Minibinder mutations against an ester cyclase

A tyrosine on a helix near the N-terminus of the target, an ester cyclase, offered this site both a ring to pack against and a hydroxyl for hydrogen bonding. An 89-residue minibinder lay across that helix and the neighbouring strands, chiefly using its own helices 2 and 4. Every structure here was predicted, and every binding outcome was inferred from those models without measurement.

Target sequence: MGHEKVIELYRRKMTPELYNQIRQEWKTHSIAEDNRDIPGLMSTLTDDCVYEMVQTGHKWHGKAGATQFYTELLTAFPDIHFDLQYIVIGPQGVYEEAHVTGTHQGEWLGNPPTGNPIEFNVTILFPWDMEKQKFQGERIFFDAPEMLSR

Starting binder and first baseline: MFEEFKRLMEEGDESPEEKVKRFKKKLRKRSRAALLSQLDILGKEAQESLSEEERKKVEELKEEAAEKYAEFTVKMFLKELEEYLKENR

Computed backbone of the complex, before any changes:
Amino acid sequence: MGHEKVIELYRRKMTPELYNQIRQEWKTHSIAEDNRDIPGLMSTLTDDCVYEMVQTGHKWHGKAGATQFYTELLTAFPDIHFDLQYIVIGPQGVYEEAHVTGTHQGEWLGNPPTGNPIEFNVTILFPWDMEKQKFQGERIFFDAPEMLSR
Amino acid sequence: MFEEFKRLMEEGDESPEEKVKRFKKKLRKRSRAALLSQLDILGKEAQESLSEEERKKVEELKEEAAEKYAEFTVKMFLKELEEYLKENR
Repeated sequence: MGHEKVIELYRRKMTPELYNQIRQEWKTHSIAEDNRDIPGLMSTLTDDCVYEMVQTGHKWHGKAGATQFYTELLTAFPDIHFDLQYIVIGPQGVYEEAHVTGTHQGEWLGNPPTGNPIEFNVTILFPWDMEKQKFQGERIFFDAPEMLSR
Repeated sequence: MFEEFKRLMEEGDESPEEKVKRFKKKLRKRSRAALLSQLDILGKEAQESLSEEERKKVEELKEEAAEKYAEFTVKMFLKELEEYLKENR
């Protein structure tokens, strides 16, 4: 079961066409995020997408789950900003490193707002679905413990 | 990546050819390492169920994928550089 998925992932070949396709979908996603455009964000995702906080294993399933993730994030940190530091566009999807700033103004994962600035780094992987030509969600690594638990 | 290269061209007293060579080497190393990390993260759960023989094969595929990706990124950089030089001559 698992080794077939790993083999498929690792044997993918990159072409200029695939590179441009993944890059363009990521740009659409990024622009939608900057504009707080949740329907635009959903347009880049598969119906069965998963957002996962990798360090805890917490998951948001499907577009309904992804919508919940962004609604909660943007409510908790209305001024959140992701400053892109590094990006890799591979045939498996996008690897992104970003510096994050914002203000903790709402409840996040059971933690009441502190009113304090937040500042941390994040690593985000966007797995690519070769058949559906969309992202399968995000796998997210936060380097701030308060972002991971109550 | 190309914006980072343009900033490099404005700094220091290396020749343009030396700057290109150094950036290609940096880009290759960074791209290879980042893809290896991506493959490890995406494949972590599936790899836990592999036999020793399956793991060895997967490791070979991982290294091959990272190398091919690094070659691809350098190729795309050179293509973008060529287009840039044509537009600015």

D40E+F72I reduced predicted binding. Binder Asp40, on helix 2, had only grazed target Tyr10, whereas Phe72, on helix 4, had rested against target Met14, Thr15, Pro16 and Tyr19. Isoleucine may cover that patch less well, but the mutant could not be placed reliably.

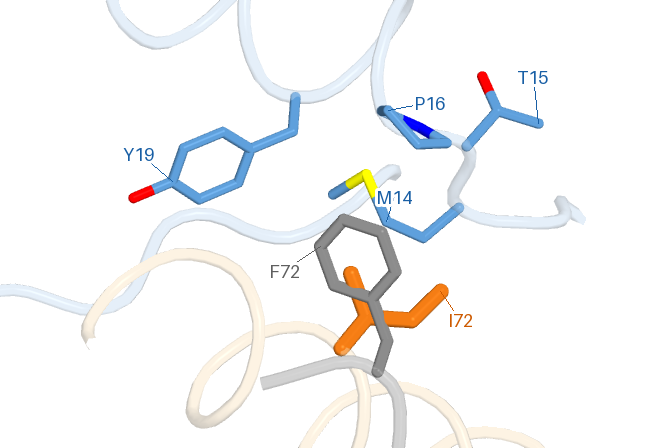
F72I beside target Met14, Thr15, Pro16 and Tyr19, with the old side chain gray, the new one orange and target residues blue. Each close-up shows one of several predicted models, with close polar atoms joined by dashes; some don't hold up in repeat predictions, and the text doesn't count them.

R30Y+Q38K came out behind the baseline in the prediction. On binder helix 2, Arg30 had lain against target Tyr86, and Gln38 had hydrogen-bonded to the backbone of target Tyr95. Lysine cannot reproduce an amide's bonding pattern, though no dependable pose emerged to show whether that mattered.

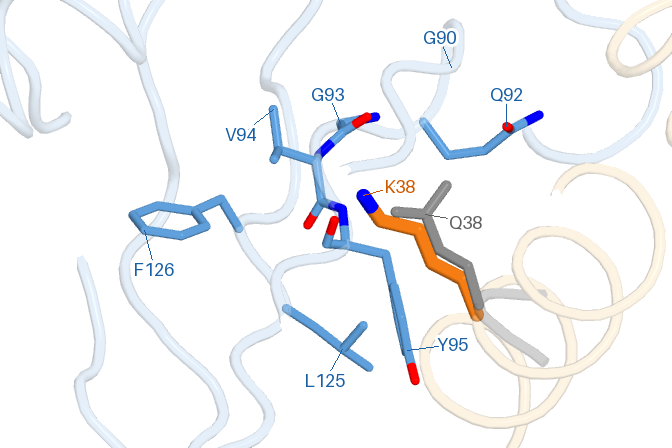
Q38K near target Gln92, Tyr95 and Leu125.

R30I+F72V was expected to be a weaker binder. Two large side chains became short, branched ones, which may have fallen short of target Tyr86 and the patch around Pro16. The new contacts were uncertain.

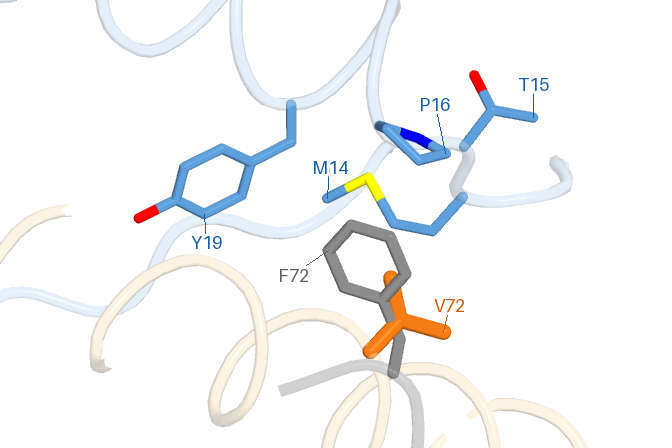
F72V with target Met14, Thr15, Pro16 and Tyr19.

With A34L+E64V, computed binding went down. Binder Ala34, on helix 2, had sat against target Tyr86 and Val88, while Glu64 on helix 4 had no consistent partner. Leucine may have crowded the target strand, although the model gave no trustworthy arrangement.

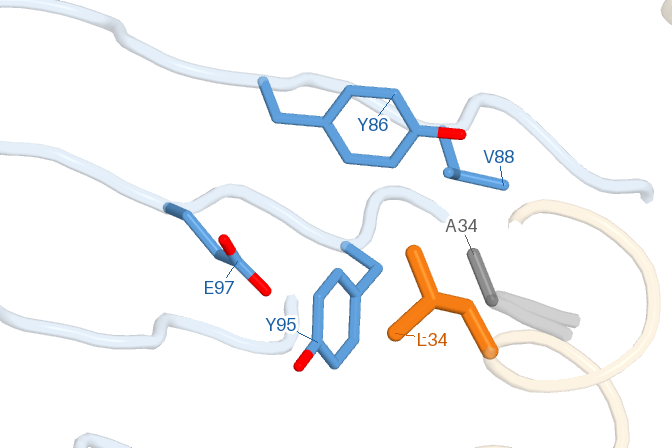
A34L near target Tyr86, Val88, Tyr95 and Glu97.

A34E+Q38T lowered predicted binding. It put a charge where the binder had met hydrophobic target Val88 and shortened the side chain that had reached the backbone of target Tyr95. Either could have contributed to the poorly defined complex.

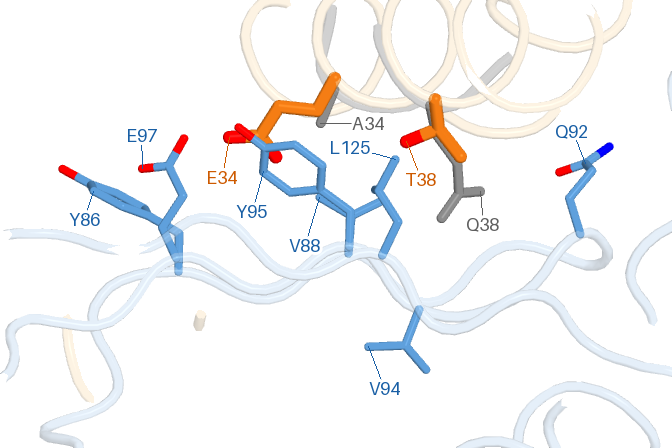
A34E and Q38T among target Tyr86, Val88, Tyr95 and Leu125.

A34E+Q47R+S49A fell behind in the prediction. On binder helix 3, Gln47 had hydrogen-bonded to target Tyr10, and Ser49 had brushed target Gly2. No reliable pose remained, and Glu34, again accompanied by other binder changes, could not be blamed alone.

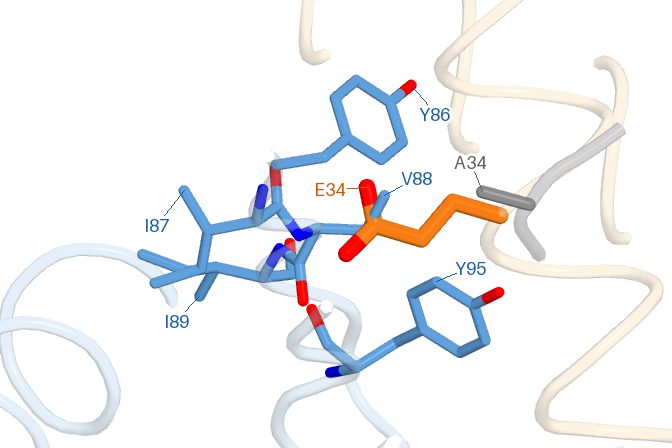
A34E laid onto the earlier design's pose, near target Tyr86, Val88 and Tyr95.

For I41L+E54S+F72M, predicted binding was reduced. Binder Ile41, on helix 2, had touched target Leu125 and Phe141, and Glu54, on helix 4, had touched target His3. Positions 41 and 72 stayed hydrophobic, yet placement became uncertain, so their shape or the shortening at 54 may have mattered.

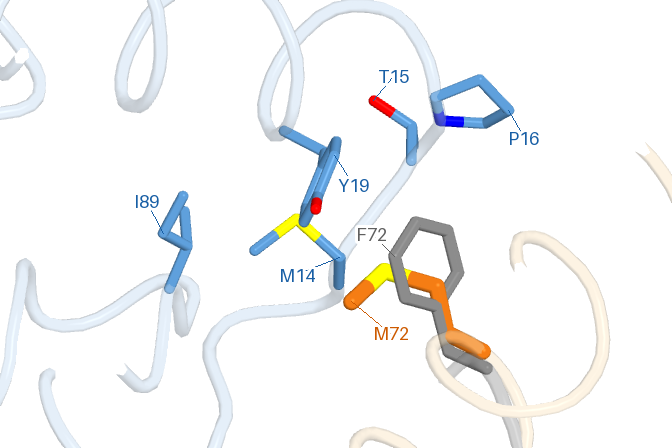
F72M overlaid on the earlier design's pose, beside target Met14, Pro16 and Tyr19.

S31Y+A65Q came out far ahead in the prediction and became the baseline. Binder Ser31 on helix 2 and Ala65 on helix 4 had scarcely reached the target. Now Tyr31 packed against target Val88, and Gln65 hydrogen-bonded to the backbone of target Tyr10. Binder Met1 and Leu35 also gained packing, while Leu42 and Leu61 lost some. The longer side chains probably bridged gaps, though their contributions were not separated.

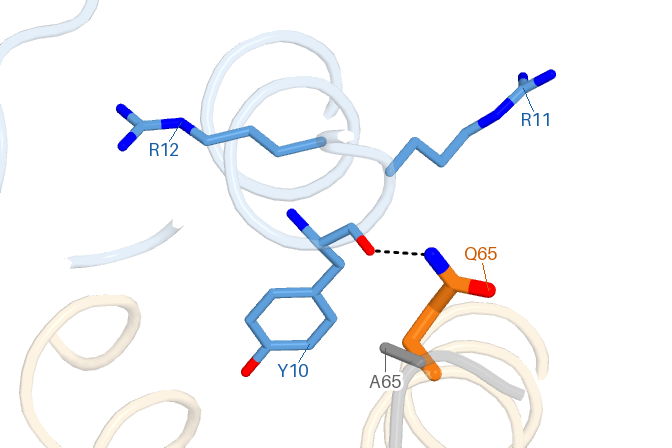
A65Q beside target Tyr10, Arg11 and Arg12.

L39F+I41G was expected to be a much weaker binder than this new baseline. On binder helix 2, Leu39 had contacted target Tyr10 and Gln92, and Ile41 had covered target Leu125 and Phe141. Glycine offers no side chain and tends to loosen helices, one possible reason the model found no convincing fit.

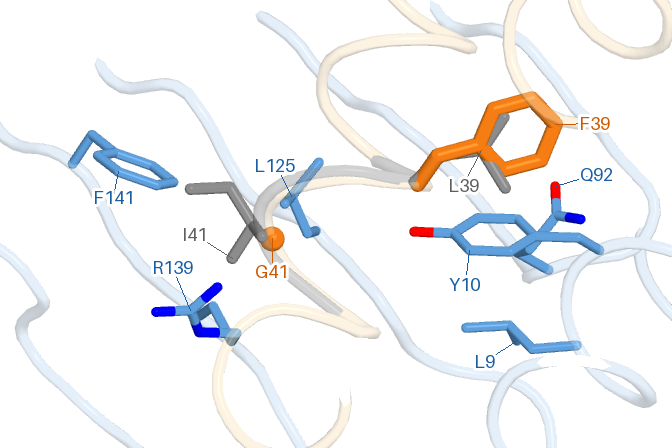
L39F and I41G with target Tyr10, Gln92, Leu125 and Phe141.

M1F+E54H sent computed binding sharply down. Binder Met1, in the terminal loop, had leaned on target Tyr86, and binder Glu54 on target His3. Rings may fit these places less readily than flexible chains, but their contacts could not be established.

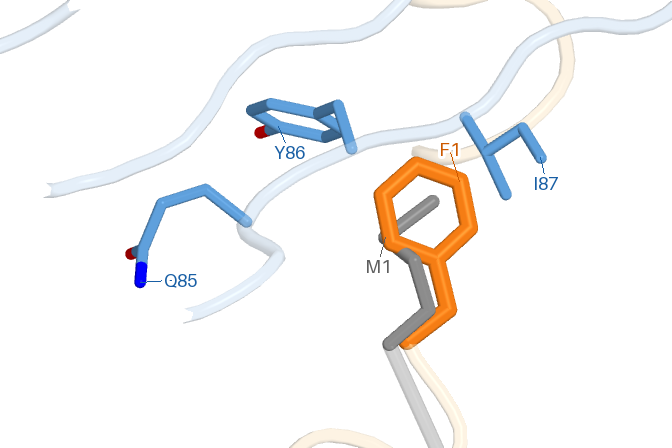
M1F near target Gln85, Tyr86 and Ile87.

R30D+L42F+T73S greatly reduced predicted binding. On binder helix 2, Arg30 had met target Tyr86 and Leu42 target Pro127, while Thr73 on helix 4 had packed against target Ile89 and bonded to its backbone. The mutant's pose was unresolved, leaving charge reversal, added bulk and a lost methyl group all possible causes.

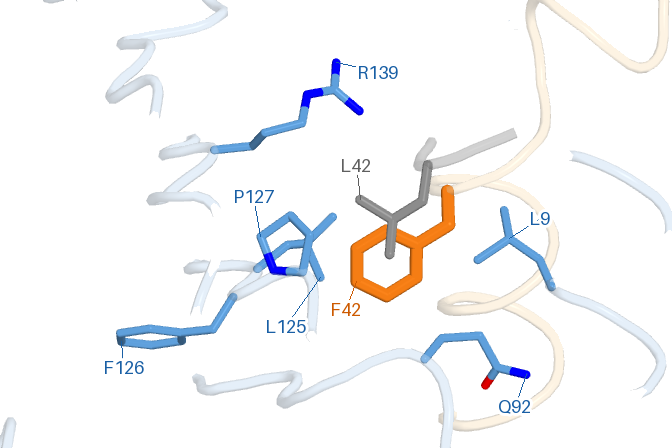
L42F among target Leu9, Leu125, Pro127 and Arg139.

Q38I+L50A+E54L came out far behind in the prediction. Isoleucine could not supply the side-chain hydrogen bond from binder Gln38 to the backbone of target Tyr95. The other mutations altered binder Leu50, in a loop, and Glu54, both partners of target His3. No credible pose showed what replaced these contacts.

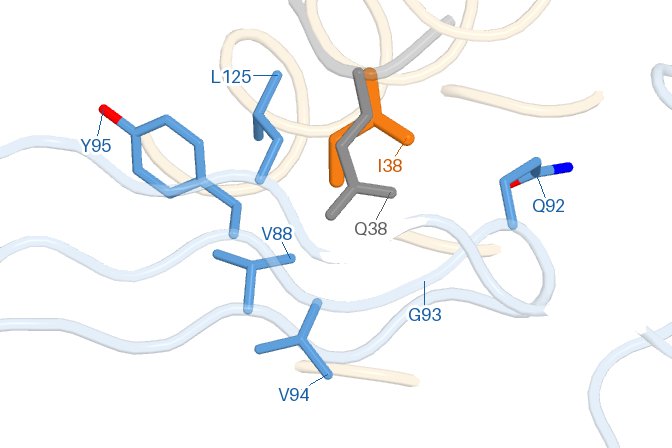
Q38I near target Gln92, Tyr95 and Leu125.

With Q38L+D40E, computed binding dropped steeply. Binder Asp40 had made only a glancing contact with target Tyr10, so losing the amide of binder Gln38 seemed the likelier cause. That mutation was not isolated, however, and the new geometry was unreliable.

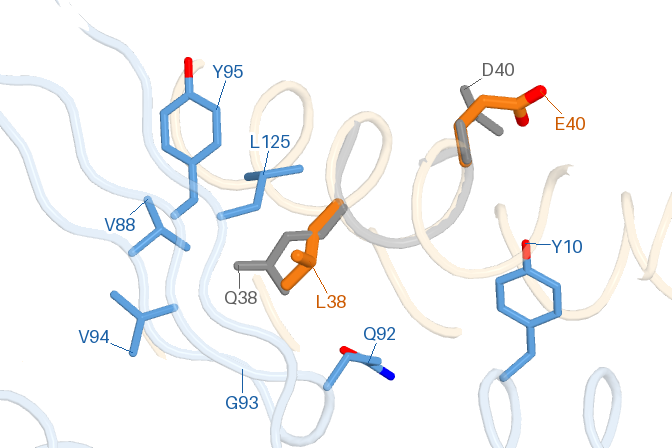
Q38L and D40E with target Tyr10, Gln92, Tyr95 and Leu125.

K57E+K62M+Y69N greatly improved predicted binding and was carried forward as the baseline. All three lay on binder helix 4. Lys57 had lacked a steady partner, whereas Glu57 formed a salt bridge with target Arg11, hydrogen-bonded to target His3 and touched target Ile7. Binder Met62 kept the packing against target Tyr10. The smaller binder Asn69 retained contacts with target Pro91 and Gln92 but gave up bonds to the backbone of target Tyr10 and Arg12. The binder also shifted, bringing its Arg30 onto target Val88 and Tyr95 and parting its Gln38 from the backbone of target Tyr95. Better charge matching plausibly helped, but no single mutation could be credited.

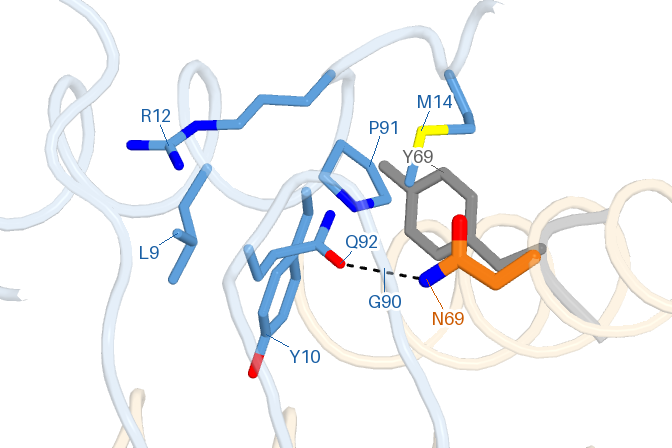
Y69N beside target Tyr10, Arg12, Pro91 and Gln92.

S37R+E57Q+V58S was expected to be a weaker binder than that baseline. Binder Ser37, on helix 2, had hydrogen-bonded to target Arg139, whereas arginine only skimmed other residues. On binder helix 4, neutral Gln57 lost the salt bridge and hardly reached target His3, and Ser58 kept target Tyr10 but lost valine's contact with target Val6. The pose shifted, and these losses apparently outweighed contacts gained elsewhere.

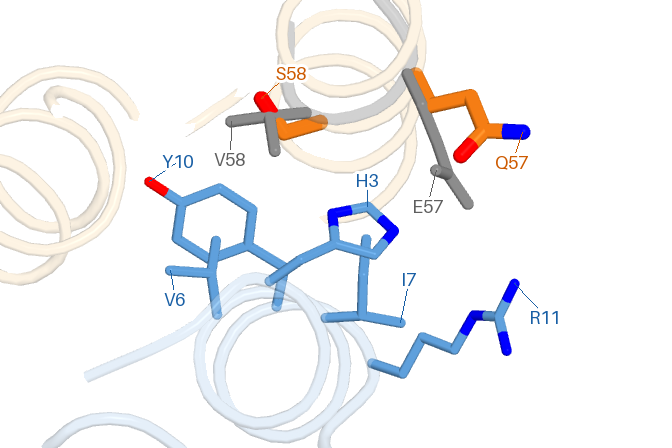
E57Q and V58S facing target His3, Val6, Ile7, Tyr10 and Arg11.

M1L+R30K+L61E fell far behind in the prediction. Binder Met1 and Arg30 had packed around target Tyr86, and Leu61, on helix 4, against target Ile7, Tyr10 and Arg11. Putting a carboxylate in that leucine's largely hydrophobic seat may have been costly, although the complex was too uncertain to tell.

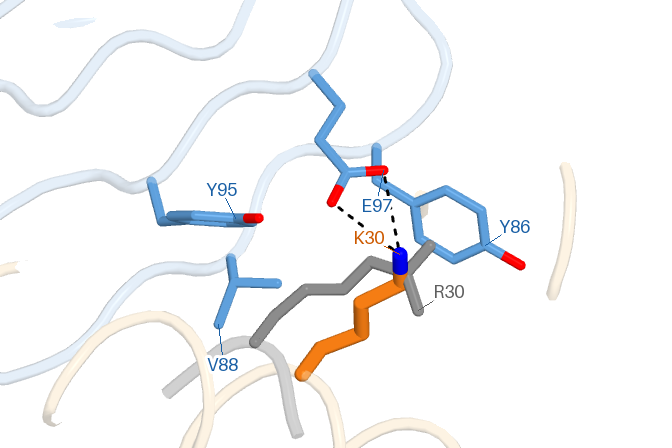
R30K near target Tyr86, Val88, Tyr95 and Glu97.

R30K+A34Q+L36R lowered computed binding. Binder Lys30 preserved arginine's packing and its salt bridge with target Glu97, suggesting that R30K alone had not unsettled the previous mutant. Binder Gln34 added a bond to the backbone of target Gly93 and contact with target Leu125, while position 36 on helix 2 stayed marginal. Binder Ala33 lost target Tyr95, but overall the contacts did not explain the decline.

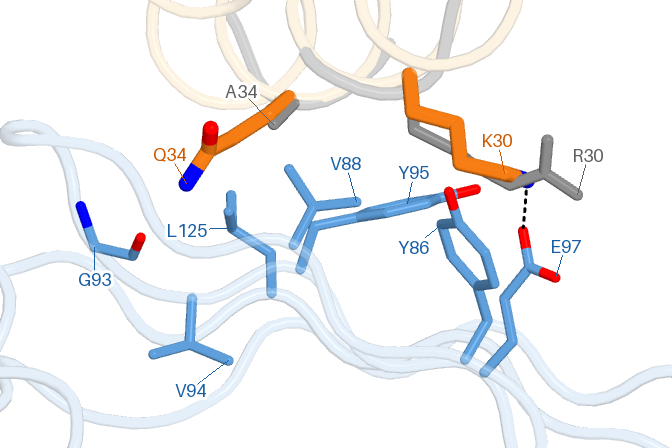
R30K and A34Q with target Tyr86, Gly93, Tyr95, Glu97 and Leu125.

L8F+K26L+Q65K was expected to be a much weaker binder. Binder positions 8 and 26, on helices 1 and 2, had little or no target contact before or after. Binder Gln65 had packed against target Tyr10 and Gln92 and bonded to the backbone of target Arg11 and Arg12, whereas lysine merely brushed this stretch. Lost hydrogen bonds and repulsion from its basic residues were plausible causes, though effects on the binder's fold remained possible.

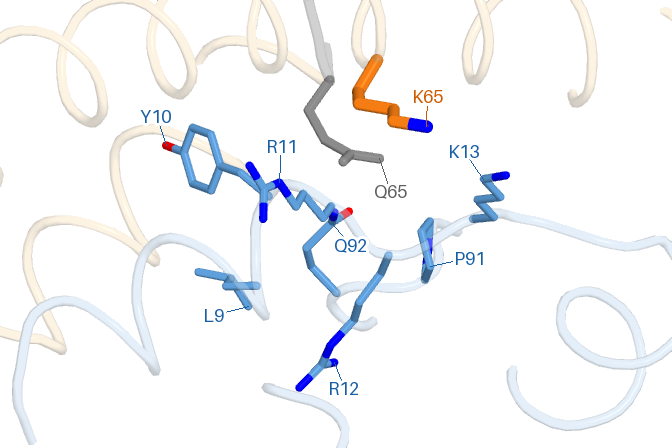
Q65K beside target Tyr10, Arg11, Arg12, Lys13 and Gln92.

The best design overall was S31Y+K57E+K62M+A65Q+Y69N, which came out far ahead of the start in the prediction and had a confidently modelled interface.

Final binder: MFEEFKRLMEEGDESPEEKVKRFKKKLRKRYRAALLSQLDILGKEAQESLSEEERKEVEELMEEQAEKNAEFTVKMFLKELEEYLKENR

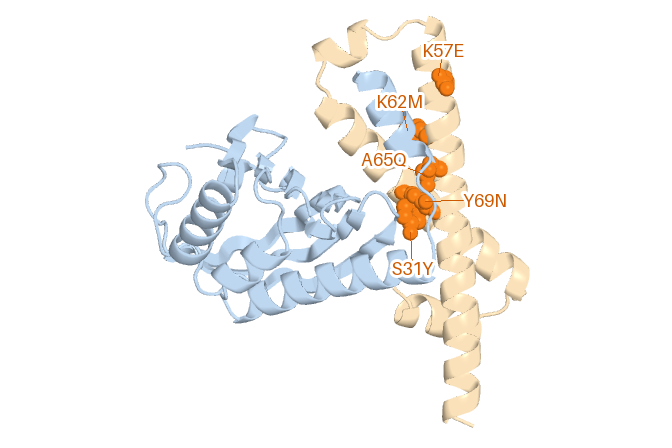
The whole final complex, with the target pale blue, the binder pale orange and side chains that differ from the start as orange spheres.

The predictions favored a binder whose helix 4 surrounded target Tyr10 with hydrophobic Val58, Leu61 and Met62, flanked by polar partners: an acid at 57 for target Arg11, a neutral amide at 65 for the nearby target backbone, and a small amide at 69 for target Gln92. Binder Phe72 and Met76 extended the packing to target Tyr19. On helix 2, the favored design had a long basic side chain at 30 for target Tyr86 and Glu97, an aromatic at 31 for target Val88, alanine at 34 against target Tyr95, serine at 37 for target Arg139, and glutamine at 38 for backbone hydrogen bonding.

Because mutations always came in groups, the cautions were tentative. The predictions disfavored designs that enlarged binder position 34, replaced its Gln38, Ile41, Glu54 or Phe72, neutralized 57, made 58 or 61 polar, or put a positive charge at 65 beside the target's basic loop.